# Shaping a nanobody against an ASCH domain protein

The target, an ASCH domain-containing protein from Actinomycetes: MSTATTPSPVRQLTPLSELRVLSVKQPWAWQIFHDGKDIENRLLPIGNYRGPVAIFAPAHPDVAALRQLPSSIRRERRFEVGAVIGVANLVDSHDASWCGADEYGNALRMCSPWALRGQQHLVLTDPIALREPVEARGRRGLWRVGPGLLGRILEQLG

The starting binder, a nanobody: QVQLQESGGGLVQPGGSLRLSCAASGFTFSSYVMSWVRQAPGEGREWVSSISFVGGYIYYADSVKGRFTIARDNVKNTLYLLMDSLKSDDTAVYYCARPERVPIGGFIFYWGQGTQVTVSS

The binder's CDR2 loop meets the target around Asp35, at the end of a helix, and at the nonpolar pair Pro113 and Trp114. CDR3 lies against target Cys111, with binder Arg101 forming a salt bridge to target Asp38. Numbering is sequential along each chain, not by an antibody scheme.

All structures and binding outcomes here are computed, not measured. Each variant is made from the baseline, the best design so far.

## 1. V33T

Binder Val33, in CDR1, rests on target Pro113. Does V33T enhance predicted binding?

No, it reduces it, and no reliable pose emerges. Threonine matches valine in size, so its hydroxyl probably suits this nonpolar spot poorly.

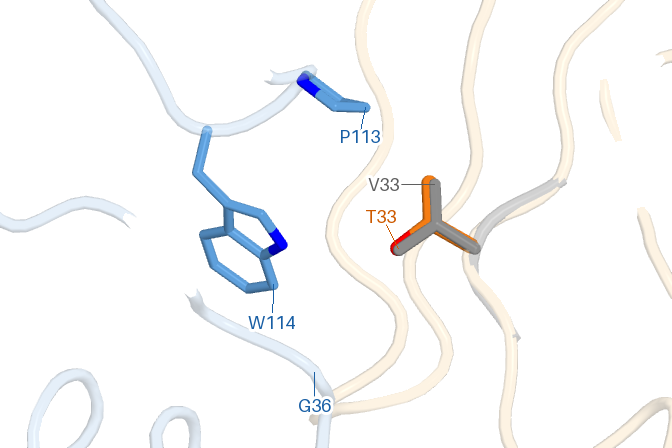
V33T, overlaid on the baseline's pose near target Pro113 and Trp114, with the old side chain gray, the new orange and target residues blue. The close-ups each come from a single predicted structure, whose polar contacts are dashed; a bond that most other predictions lack is treated as absent in the text.

## 2. G56R

In CDR2, binder Gly56 hydrogen-bonds through its backbone to target Gln31 and Asp35. Is G56R predicted to improve on the baseline?

No, it is a step backward, and the binder's placement becomes uncertain. Such a close backbone approach may leave little room for a side chain.

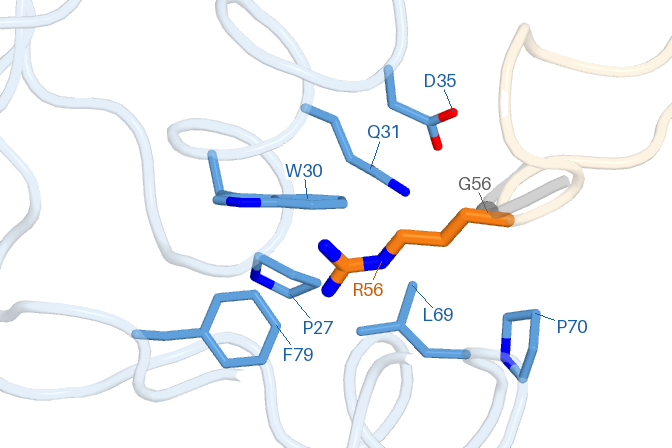
G56R, overlaid on the baseline's pose near target Trp30, Gln31 and Asp35.

## 3. G105R

Binder Gly105, in CDR3, has no consistent target contact. Is G105R expected to at least match the baseline?

Yes, it surpasses it and becomes the baseline. Arg105 forms a salt bridge with target Asp92, leans on His94 and makes a backbone hydrogen bond to Gly100. Elsewhere, binder Ile104 meets target Asp92, and binder Trp47 replaces Ser50 against target Pro113. The charge pairing probably anchors CDR3.

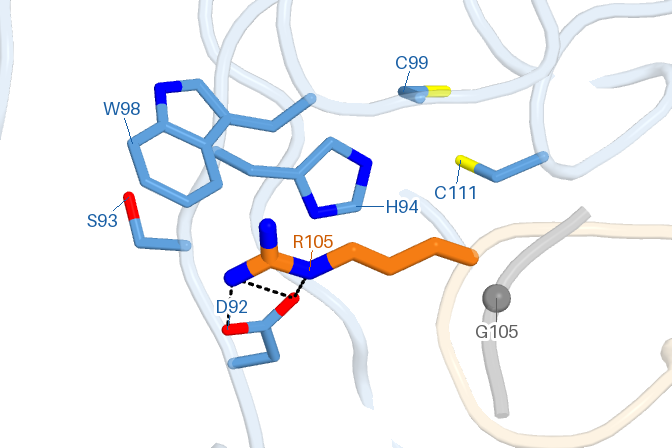
G105R near target Asp92, His94 and Trp98, with the earlier binder overlaid on the variant's pose.

## 4. G56Y

Binder Gly56 offers only backbone to target Gln31 and Asp35. Does G56Y bring stronger predicted binding?

No, modelled binding weakens sharply, with no dependable pose. Like arginine, tyrosine may crowd the helix or disturb a turn that needs glycine.

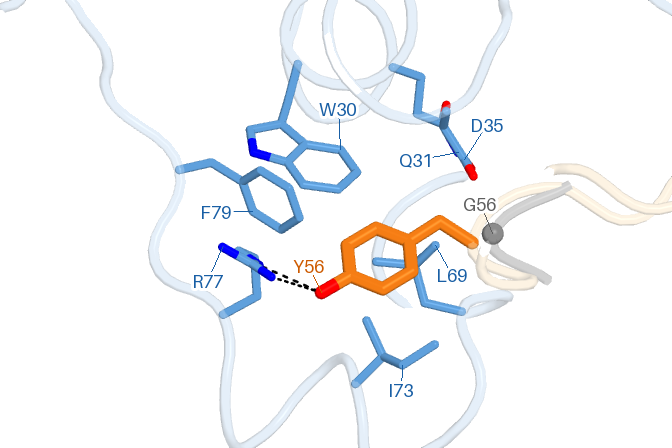
G56Y near target Trp30, Gln31 and Asp35.

## 5. Y59F

Binder Tyr59, in CDR2, makes no lasting target contact. Does Y59F gain or lose affinity?

It gains predicted affinity and is kept. Phe59 settles against target Pro113 and Trp114, while binder Trp47 leaves that proline. Without its hydroxyl, the ring likely fits this nonpolar patch better.

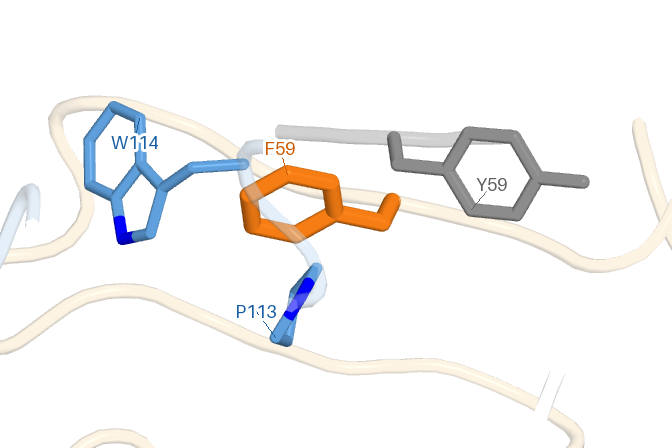
Y59F beside target Pro113 and Trp114.

## 6. V33I

Binder Val33 touches target Pro113. How does V33I compare with the baseline in predicted affinity?

It matches closely, so the baseline stays. Ile33 also reaches target Trp114, suggesting that extra nonpolar bulk is tolerated but adds little alone.

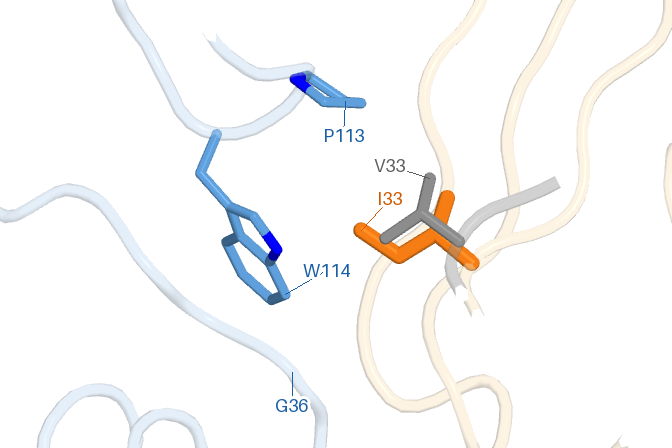
V33I near target Gly36, Pro113 and Trp114.

## 7. Y57L, I104V and R105T

In CDR2, binder Tyr57 contacts target Trp28 and Trp114. In CDR3, Ile104 touches target Val91 and Asp92, and Arg105 engages target Asp92, His94 and Trp98. Do Y57L, I104V and R105T together enhance binding?

No, predicted binding falls. Leu57 keeps both tryptophans and adds target Lys37, but Val104 only grazes target Asp92, and Thr105 target Trp98. The lost salt bridge is a plausible cause, though no mutation is isolated.

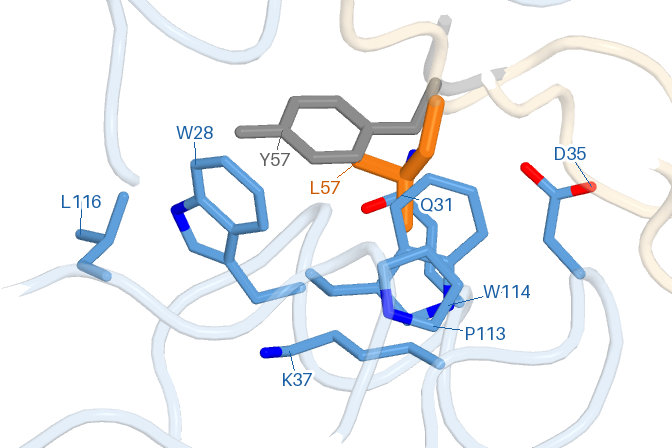
Y57L near target Trp28, Lys37 and Trp114.

## 8. F53W

Binder Phe53, in CDR2, lies against target Asp35 and Gly36, its backbone hydrogen-bonded to the aspartate. Is F53W a predicted improvement?

No, it is roughly equal and is set aside. Trp53 keeps those contacts and adds target His94, and binder Arg105's backbone bond to target Gly100 reappears. Either aromatic ring seems to serve.

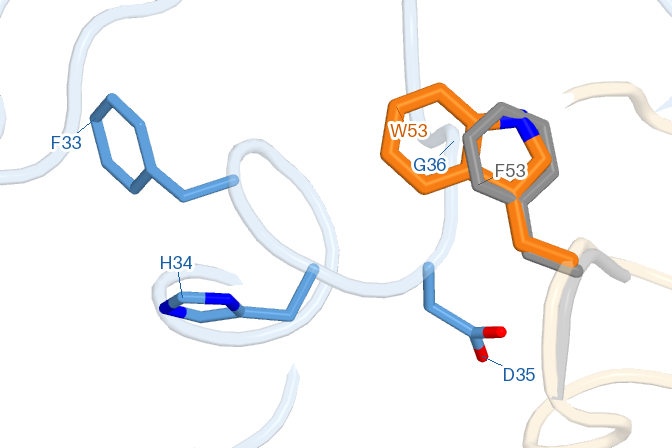
F53W beside target His34, Asp35 and Gly36.

## 9. S50L, F53A and Y57I

In the binder's CDR2, Ser50 meets target Pro113, Phe53 target Asp35 and Gly36, and Tyr57 target Trp28 and Trp114. Does combining S50L, F53A and Y57I at least preserve predicted binding?

No, it falls far short, and the binder cannot be placed reliably. Removing two aromatic rings may strip away packing, but the three effects cannot be separated.

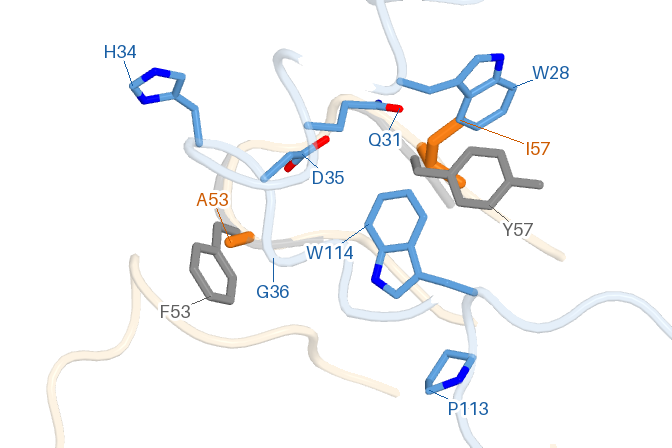
Y57I and F53A near target Trp28, Asp35 and Trp114.

## 10. F53R

Binder Phe53 still covers target Asp35 and Gly36. Does F53R bring stronger binding?

No, predicted binding weakens greatly. Arg53 touches both residues but loses the backbone-to-backbone bond with target Asp35. Binder Ile104 leaves target Asp92, although Arg101 picks up target Ile39 and Trp111 target Leu108. Despite the nearby acid, an aromatic ring may seat this loop better than a flexible positive charge.

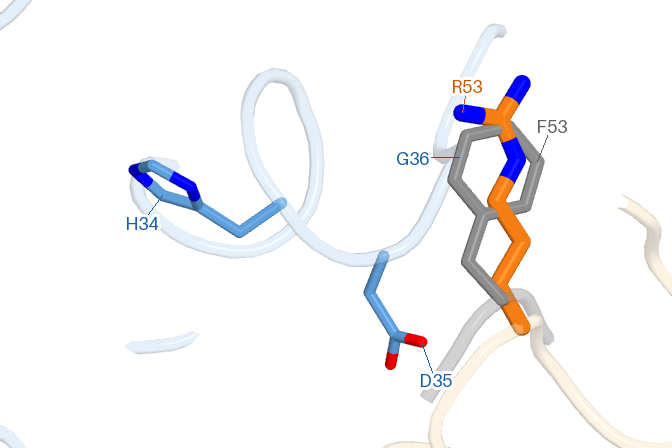
F53R beside target His34, Asp35 and Gly36.

## 11. V33I, F53W and I58T

Binder Val33 touches target Pro113, Phe53 meets target Asp35 and Gly36, and CDR2's Ile58 has no regular partner. Does the variant with V33I, F53W and I58T gain or lose affinity?

It gains computed affinity, and all three carry forward. Ile33 shifts to target Trp114, Trp53 adds target His34, and Thr58 finds no regular partner either. The first two were neutral singly, so Thr58 or the combination may be responsible; the contacts do not say which.

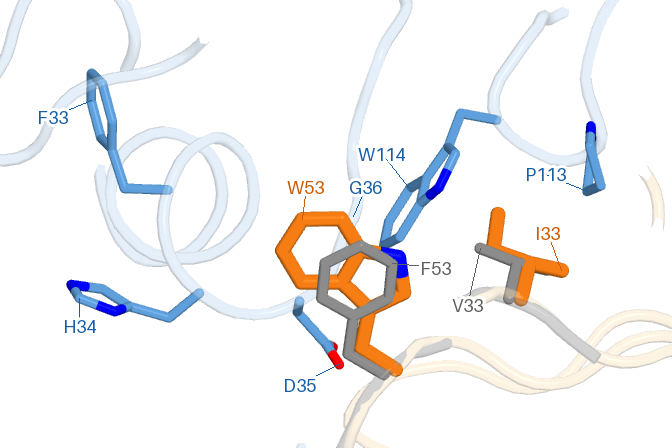
F53W and V33I near target His34, Asp35, Pro113 and Trp114.

## 12. V102I

Binder Val102, in CDR3, just brushes target Glu103. How does V102I compare in modelled affinity?

It is about level, so valine stays. Ile102 holds no persistent contact, suggesting a peripheral position.

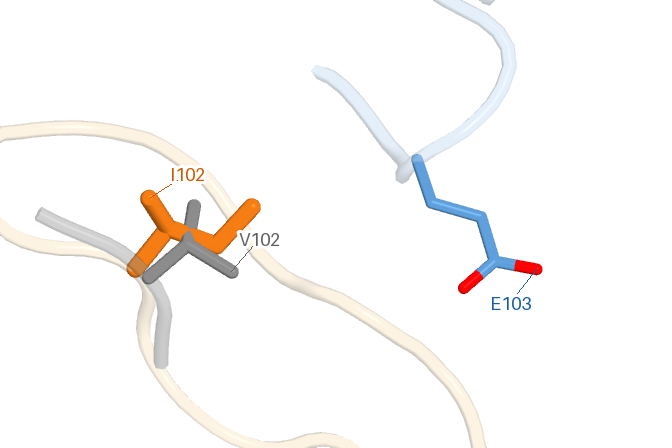
V102I with target Glu103.

## 13. I104T

Binder Ile104 now only skims target Asp92. Does I104T enhance binding?

No, predicted binding is essentially unaltered, and isoleucine remains. Thr104 loses that faint contact, which apparently contributes little.

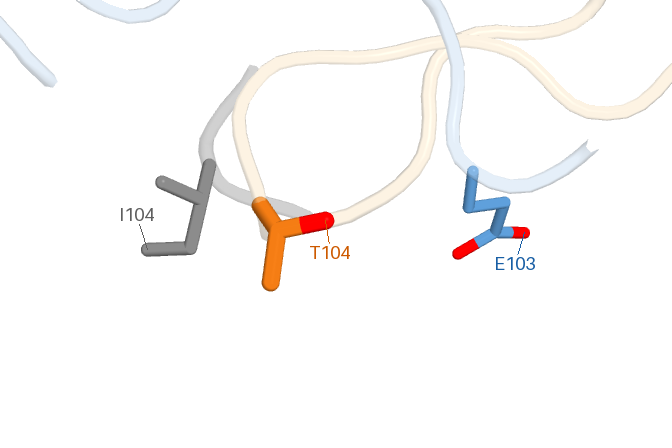
I104T with target Glu103.

## 14. S50E

Binder Ser50 sits against target Pro113. Is S50E predicted to be an improvement?

Yes, and it becomes the baseline. Glu50 keeps that contact and forms a salt bridge with target Arg109, against which binder Trp47 and Phe107 also settle. Binder Arg105 regains its backbone bond to target Gly100. Pairing the target's arginine probably organizes the packing around it.

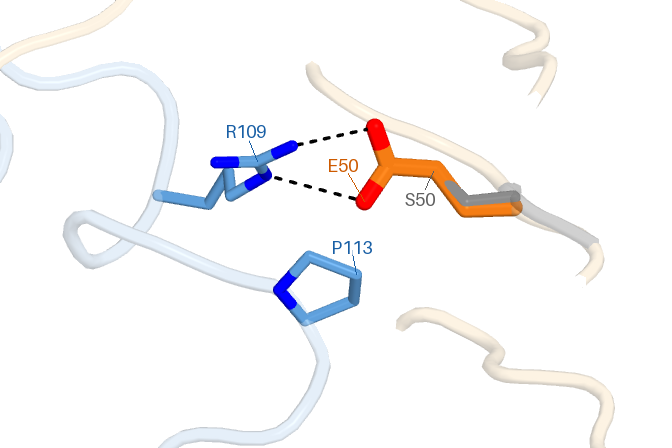
S50E beside target Arg109 and Pro113.

## 15. S52H

Binder Ser52, in CDR2, hydrogen-bonds to target Asp35 and touches Trp114. Is S52H expected to do at least as well as the baseline?

No, it falls far below, without a trustworthy pose. Histidine is probably too bulky to reproduce serine's bond in this space.

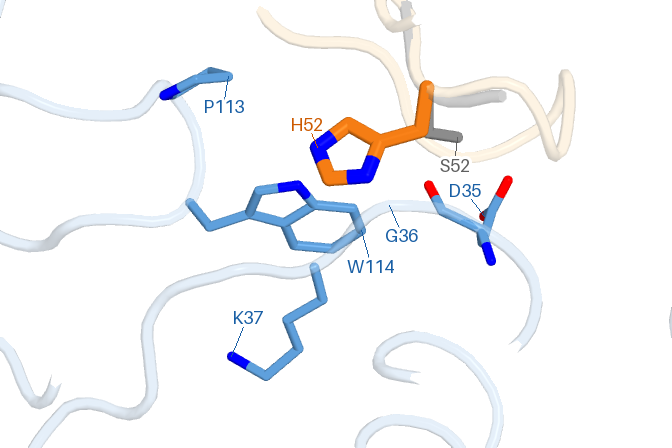
S52H, overlaid on the baseline's pose near target Asp35 and Trp114.

## 16. E50Q

Binder Glu50 pairs with target Arg109 and touches Pro113. Does E50Q bring stronger binding?

No, computed binding is much weaker, so glutamate stays. Gln50 keeps the proline contact but loses the salt bridge. Binder Phe59 leaves target Pro113 and Trp114, and Arg105 loses its bond to target Gly100. Glutamine has nearly glutamate's shape, which points to charge as the deciding feature.

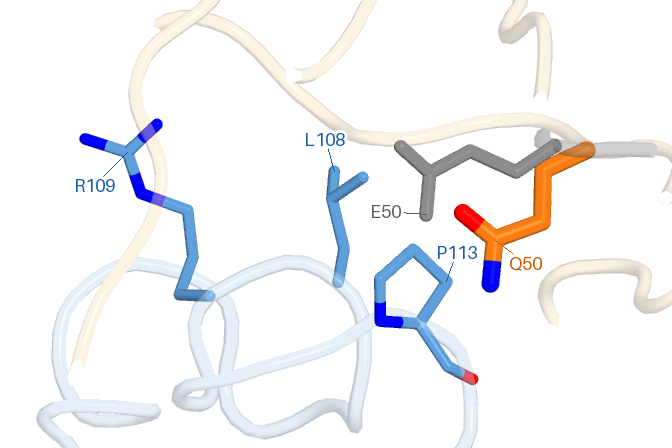
E50Q near target Leu108, Arg109 and Pro113.

## The resulting design

The best design carries V33I, S50E, F53W, I58T, Y59F and G105R. It is predicted to bind far better than the start, with a confidently modelled interface.

Its sequence: QVQLQESGGGLVQPGGSLRLSCAASGFTFSSYIMSWVRQAPGEGREWVSEISWVGGYTFYADSVKGRFTIARDNVKNTLYLLMDSLKSDDTAVYYCARPERVPIRGFIFYWGQGTQVTVSS

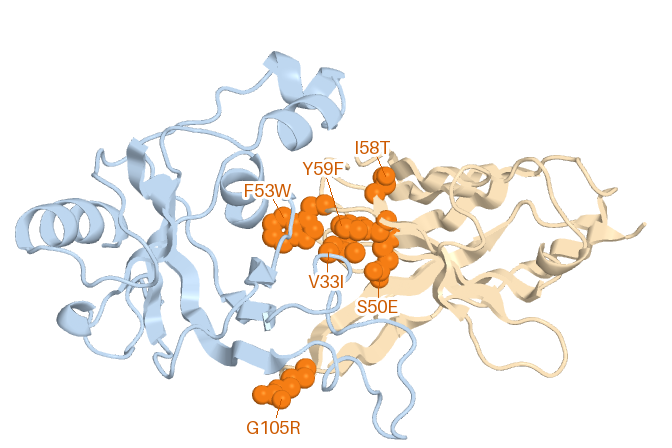
The final complex, with the target pale blue, the binder pale orange and the changed side chains as orange spheres.

## What this target wants

The predictions favor complementary charges: binder Glu50 for target Arg109, and binder Arg105 for target Asp92. Binder Arg101 also pairs with target Asp38, though no variant tests it.

Around target Asp35, they favor a close-fitting, hydrogen-bonded CDR2 with small Ser52, an aromatic residue at 53, and Gly56. Over target Pro113 and Trp114, they favor nonpolar binder side chains, valine or isoleucine at 33 and phenylalanine at 59, alongside the retained Tyr57.

Binder positions 102 and 104 tolerate the modest changes tried. The predictions discourage bulk at 52 or 56, polar threonine at 33, arginine at 53, and removing the negative charge at 50.